A nanobody against a deazaflavin-dependent oxidoreductase

The chemical problem at this site was to fit a mostly helical surface on which acidic and basic side chains mix with small polar groups and nonpolar patches. A binder covering such a surface has to bury the nonpolar parts while compensating the polar ones for the water they lose. The target was a nitroreductase family deazaflavin-dependent oxidoreductase from an Acidimicrobiaceae bacterium, and the binder was a 124-residue nanobody.

Target sequence: MPEEHPLHGNPTLLVTMTGAKSGRTLTSPLSYTPDGDAFIVMASAGGSPTLPAWAHNLRAHPEITLEVGAETFPAHAVETVGPDRDRAFELMTSSLPRFADYQASVERLIPLFRLHRR

Starting nanobody: QVKLEESGGGLVQAGGSLRLSCAASERLSSYEYMAWFRQAPGAEREFVAVITWYEGRAYYADSVKGRFTISRDNAKVTVYLQMNNLKREDTAVYFCAVVRPRYGAKSVSGVDYWGQGTQVTVSS

Predicted structure:
């Protein structure tokens, strides 16, 4: 019986973004998997059929600030596509297997982003 | 490499039932699902059913909903397909598959390993 909480014990970062419509500064906690010096996040919204707001924000305003552990630093978000998405998905689901269920549960292709330190 | 061994196929009259089994040669990761696909004569291989790990949700092709039930036994690394109220259009080779659901639960493109298949023939 897997835990039901979306952030249940997973490695978590804080992303500070600019709202796509509002222009306001927003901060969200996201589960992540490291990929070298980058961080992979998946816009699953716990298996929701709709894209979470933070993914819209990253598409519109990819310059962000990350807090990971004790460090806070500027970063840049890149949406993965094609074979790059396949690799990101495999890394994310190998590390956080519940995320495979999220993709299995929806018809939409869930975006994955790489967040790169600046 | 995972090997998949299907069993339980055969000849059955329309309205009848069959239960397919598929055993995997080794443990699967919780991001790897077991699924059933089928291929009728002259057709492309099509999705039949899959069961997910954490929620235990089953997804079915529309053509089999309400008649087929997928289940799994994690200890034996085995998946089953209970097929009830069989129809002539269910005649096909049924394939067990291991899927990582990169593109959702139903895509052949997510299949990493196929079984050899087991024939199901439904007569009137």
């Amino acid at each position: 019986m897997p835990e039901e909480h979306p952030l249940h014990g997973n490695p978590t970062l804080l992303v500070t973004m600019t709202g796509a419509k509002s222009g306001r500064t927003l901060t969200s906690p996201l589960s992540y998997t490291p990929d070298g010096d980058a961080f992979i996040v998946m816009a699953s919204a716990g298996g929701s059929p709709t894209l979470p707001a933070w993914a819209h924000n990253l598409r519109a305003h990819p310059e962000i600030t990350l807090e990971v552990g004790a460090e806070t630093f500027p970063a840049h978000a890149v949406e993965t596509v094609g074979p790059d998405r396949d690799r990101a998905f495999e890394l994310m689901t190998s590390s956080l297997p519940r995320f495979a269920d999220y993709q299995a549960s929806v018809e939409r292709l869930i975006p994955l982003f790489r967040l790169h330190r600046r | 490499q995972v090997k998949l061994e299907e069993s339980g196929g055969g000849l059955v009259q329309a309205g009848g039932s069959l239960r397919l089994s598929c055993a995997a040669s080794e443990r699967l990761s919780s991001y790897e699902y077991m699924a059933w696909f089928r291929q009728a004569p002259g057709a492309e291989r099509e999705f039949v059913a899959v069961i997910t790990w954490y929620e235990g949700r089953a997804y079915y092709a529309d053509s089999v909903k309400g008649r087929f039930t997928i289940s799994r036994d994690n200890a034996k690394v085995t998946v089953y397909l209970q097929m009830n109220n069989l129809k002539r259009e269910d005649t096909a080779v049924y394939f067990c598959a291991v899927v990582r659901p990169r593109y959702g639960a139903k895509s052949v493109s997510g299949v990493d390993y196929w079984g050899q298949g087991t024939q199901v023939t439904v007569s009137s």

All structures and outcomes here were computed predictions, not laboratory measurements. Each variant was made from the incumbent, the best nanobody so far, and compared with it. Numbering runs sequentially along each chain rather than by an antibody scheme.

The first variant changed lysine 106 to arginine in CDR3, and it came out far behind in the prediction. The lysine had only grazed target Glu107, yet with arginine the nanobody could not be placed reliably. The charge was conserved, and so marginal a contact did not explain the loss.

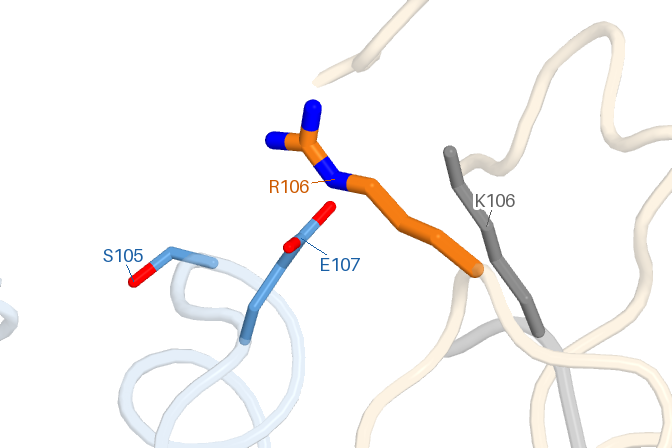
Lysine 106 to arginine near target Ser105 and Glu107, with the old side chain gray, the new one orange and target residues blue. In every panel, a dashed line is a polar contact in that particular model; the text goes by what most predictions agree on, which may be fewer bonds.

Changing arginine 100 to leucine, also in CDR3, had a strongly negative predicted effect. The arginine had rested against target Phe89 and Glu90, and the variant had no dependable pose. Leucine could suit the aromatic ring, but was probably a poor neighbor for the carboxylate.

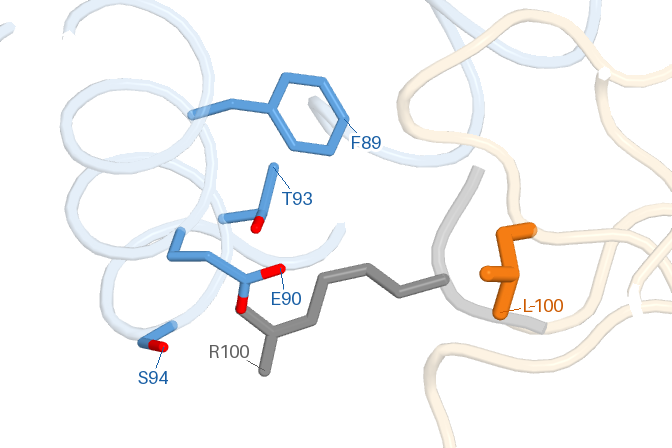
Arginine 100 to leucine, with target Phe89, Glu90, Thr93 and Ser94.

In CDR1, tyrosine 31 to arginine was far inferior by the score. The ring had lain across target Thr93, Ser94 and Pro97, and without it no convincing complex emerged. A flexible cation was presumably a poor substitute for a flat ring on this uncharged patch.

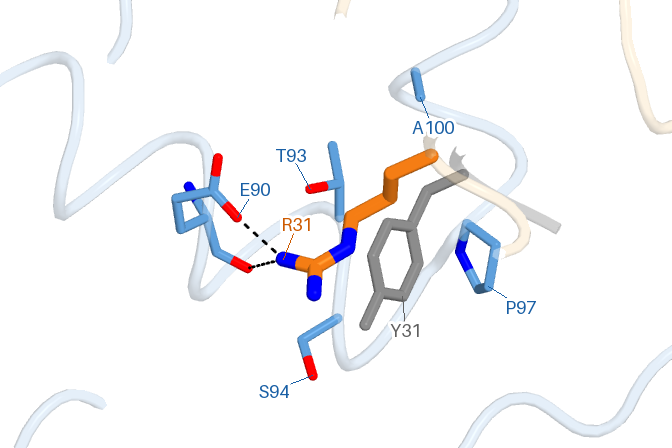
Tyrosine 31 to arginine, with target residues including Thr93, Ser94 and Pro97.

The variant with glycine 104 to leucine in CDR3 fell far behind in the prediction. The glycine had just brushed target Gln103 and Ala104, and leucine left the placement uncertain. There may have been no room for it, or the loop may have needed glycine's backbone freedom.

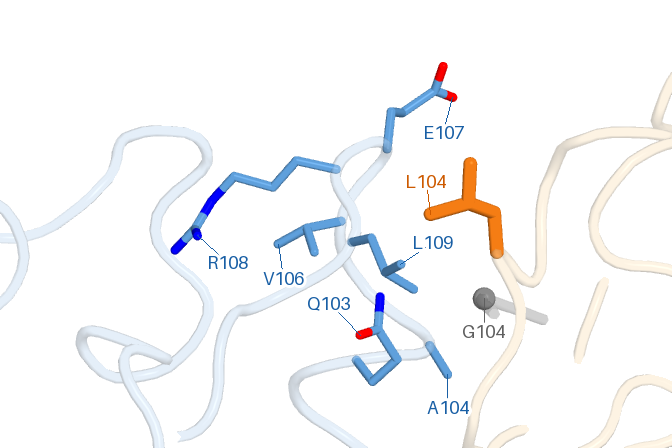
Glycine 104 to leucine, with target residues including Gln103, Ala104 and Leu109.

For threonine 52 to arginine in CDR2, the predicted effect was large and negative. The threonine had made only glancing contact with target Asp101 and Ala104. Arginine might in principle have paired with the aspartate, but no trustworthy pose resulted, perhaps because it was too bulky there.

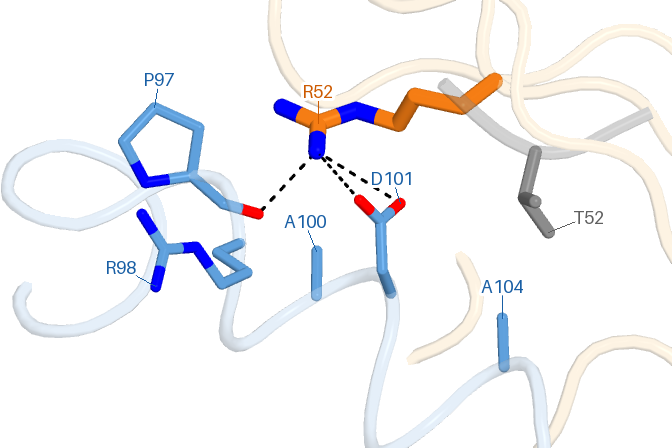
Threonine 52 to arginine, with target residues including Arg98, Asp101 and Ala104.

Glycine 110 to serine in CDR3 came out ahead in the prediction and gave a new incumbent. Neither residue held a steady contact with the target. Elsewhere, binder Arg100 left target Phe89 and gained hydrogen bonds to target Thr93 and Ser94. The benefit was probably indirect, with the less flexible serine adjusting how the loop sat.

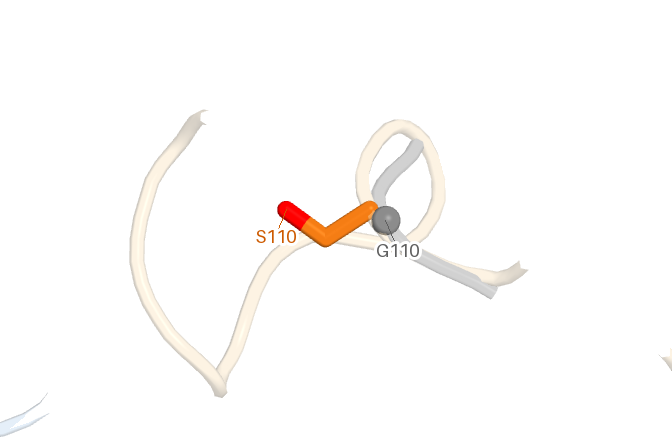
Glycine 110 to serine, with no target residue near enough to draw.

On that background, proline 101 to isoleucine together with arginine 102 to phenylalanine was far inferior by the score. In CDR3, the proline had packed against target Ala100 and Ala104, while the arginine had made a backbone hydrogen bond to target Arg85, leaned on Phe89 and formed a salt bridge with Glu90. The variant could not be positioned with confidence. Lost rigidity and lost charge were both plausible causes, and this pair did not separate them.

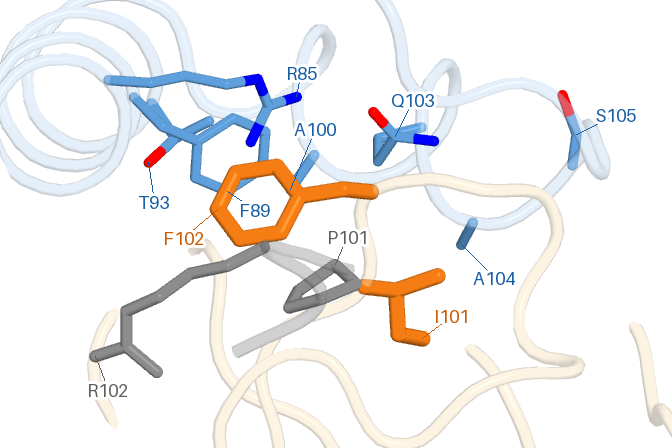
Proline 101 to isoleucine and arginine 102 to phenylalanine, laid onto the earlier design's pose, with target residues including Arg85, Phe89, Ala100 and Ala104.

Serine 30 to threonine in CDR1 came out about level and was not kept. Both residues only skimmed target Pro97, so the added methyl group apparently found little to do.

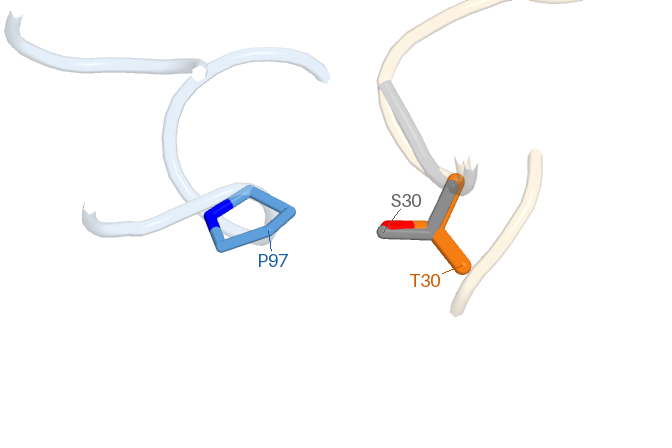
Serine 30 to threonine, with target Pro97.

Tyrosine 33 to valine, in the same loop, was superior by the score and was carried forward. The tyrosine had packed against target Ala100, Asp101 and Ala104, hydrogen bonding to the backbone of the first two and to the aspartate itself. Valine scarcely reached target Asp101 and Ala104. However, binder Ser30 now settled on target Pro97, binder Thr52 packed against target Asp101, and binder Trp53 gained a backbone hydrogen bond to that aspartate. Removing a large side chain, even a well-connected one, seems to have let its neighbors sit closer.

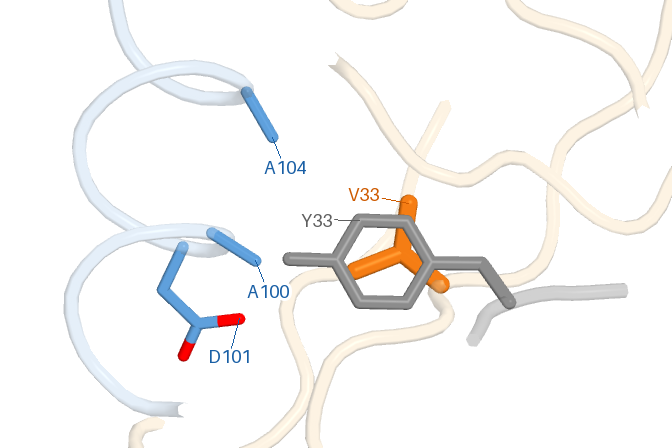
Tyrosine 33 to valine, with target Ala100, Asp101 and Ala104.

Combining valine 33 to tryptophan with arginine 100 to histidine had a strongly negative predicted effect. Tryptophan restored packing on target Ala100, Asp101 and Ala104, but binder Thr52 and Trp53 lost their new contacts, binder Tyr31 came off target Pro97, and binder Glu55 lay near the like charge of target Asp101. Histidine touched target Phe89 and Glu90 and kept the hydrogen bond to Thr93, but lost those to Ser94 and the Glu90 backbone. Renewed bulk and shortened reach could each have contributed.

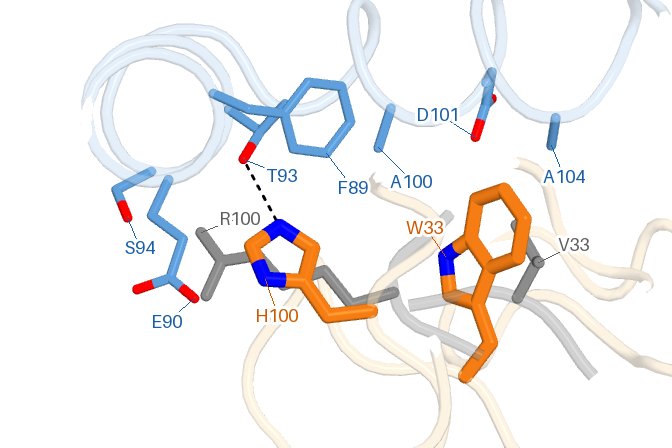
Valine 33 to tryptophan and arginine 100 to histidine, with target residues including Glu90, Thr93, Asp101 and Ala104.

Arginine 102 to asparagine finished far behind the incumbent in the prediction. The arginine had engaged target Arg85, Phe89 and Glu90, whereas asparagine gave no reliable complex. A short, neutral amide probably could replace neither the packing surface nor the charge.

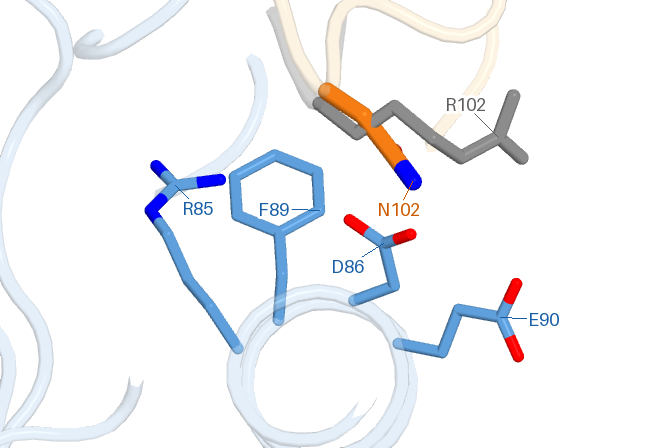
Arginine 102 to asparagine, with target Arg85, Asp86, Phe89 and Glu90.

By the score, alanine 105 to tryptophan in CDR3 was greatly inferior. The alanine had sat against target Ala104, and the variant's pose was uncertain. A space suited to a methyl group was unlikely to take an indole.

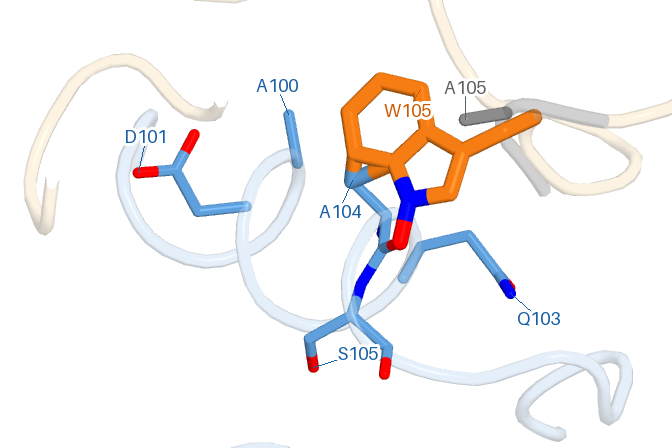
Alanine 105 to tryptophan, with target residues including Gln103, Ala104 and Ser105.

The predicted effect of tyrosine 31 to phenylalanine was strongly negative. The ring still covered target Thr93, Ser94 and Pro97, while a hydrogen bond elsewhere, from binder Tyr59 to target Ser105, disappeared. The local contacts did not explain why the hydroxyl mattered so much.

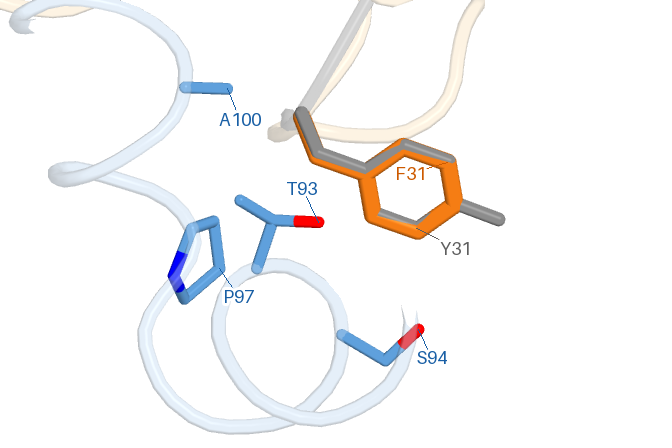
Tyrosine 31 to phenylalanine, with target Thr93, Ser94, Pro97 and Ala100.

Arginine 102 to tyrosine came out behind in the prediction. Tyrosine kept the backbone hydrogen bond to target Arg85 and packed against Asp86, Phe89 and Glu90, but a hydrogen bond replaced the Glu90 salt bridge. Binder Val33 and Tyr103 gained packing on target Ala104 and Leu109, respectively, while binder Tyr31, Tyr59 and Lys106 lost contacts with target Ser94, Ser105 and Glu107. Its size and polar tip may explain why tyrosine cost less than asparagine.

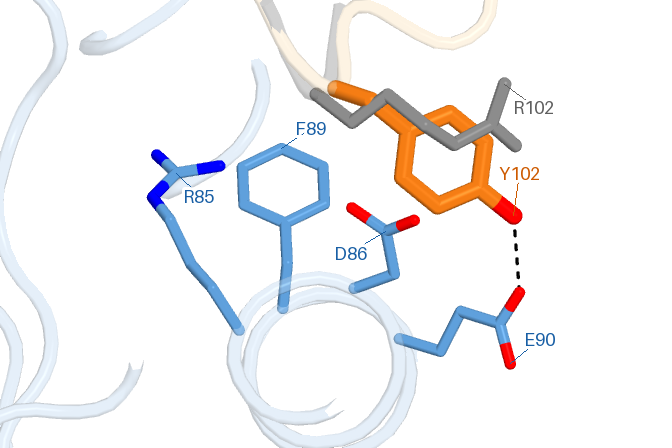
Arginine 102 to tyrosine, with target Arg85, Asp86, Phe89 and Glu90.

Tryptophan 53 to histidine in CDR2, together with lysine 106 to arginine, had a positive predicted effect, and both were kept. Histidine preserved the backbone hydrogen bond to target Asp101, and arginine preserved the packing and salt bridge that lysine by then made with target Glu107. Binder Val33 gained packing on target Ala104. Neither substitution could be credited alone, but the same arginine had fared very badly in the starting nanobody, so its effect apparently depended on the surrounding sequence.

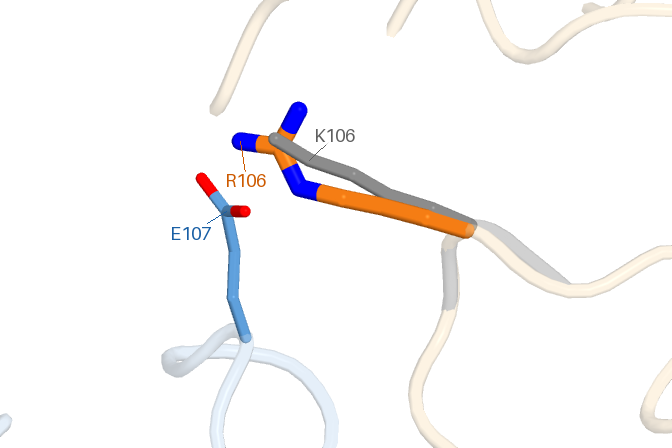
Lysine 106 to arginine, with target Glu107.

That variant was the best overall, far ahead of the start in the prediction. It carried tyrosine 33 to valine, tryptophan 53 to histidine, lysine 106 to arginine and glycine 110 to serine.

Final nanobody: QVKLEESGGGLVQAGGSLRLSCAASERLSSYEVMAWFRQAPGAEREFVAVITHYEGRAYYADSVKGRFTISRDNAKVTVYLQMNNLKREDTAVYFCAVVRPRYGARSVSSVDYWGQGTQVTVSS

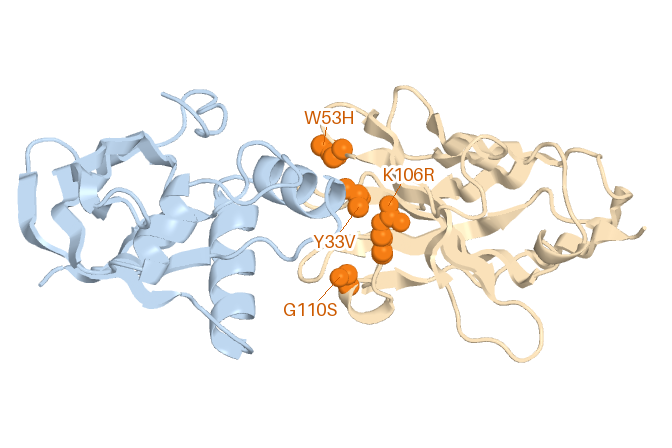
The whole final complex, with the target pale blue, the nanobody pale orange and side chains that differ from the start as orange spheres.

The predictions favored a binder with long, basic side chains facing the target helix around Glu90. In the final model, binder Arg100 hydrogen bonded to target Thr93, Ser94 and the Glu90 backbone. Binder Arg102 engaged target Arg85 and Phe89, though its salt bridge was no longer present, and binder Tyr103 hydrogen bonded to target Asp86. Binder Tyr31 and Tyr54 covered target Pro97, CDR2 made backbone hydrogen bonds to target Asp101, and binder Glu55 and Arg106 paired with target Arg98 and Glu107.

Around target Asp101 and Ala104, the predictions favored compact binder residues, namely Val33, Thr52, Gly104 and Ala105, along with serine at binder position 110, away from the contact surface. They argued against adding bulk at those compact positions, exchanging binder Arg100 or Arg102 for neutral residues, and replacing binder Tyr31, even with phenylalanine.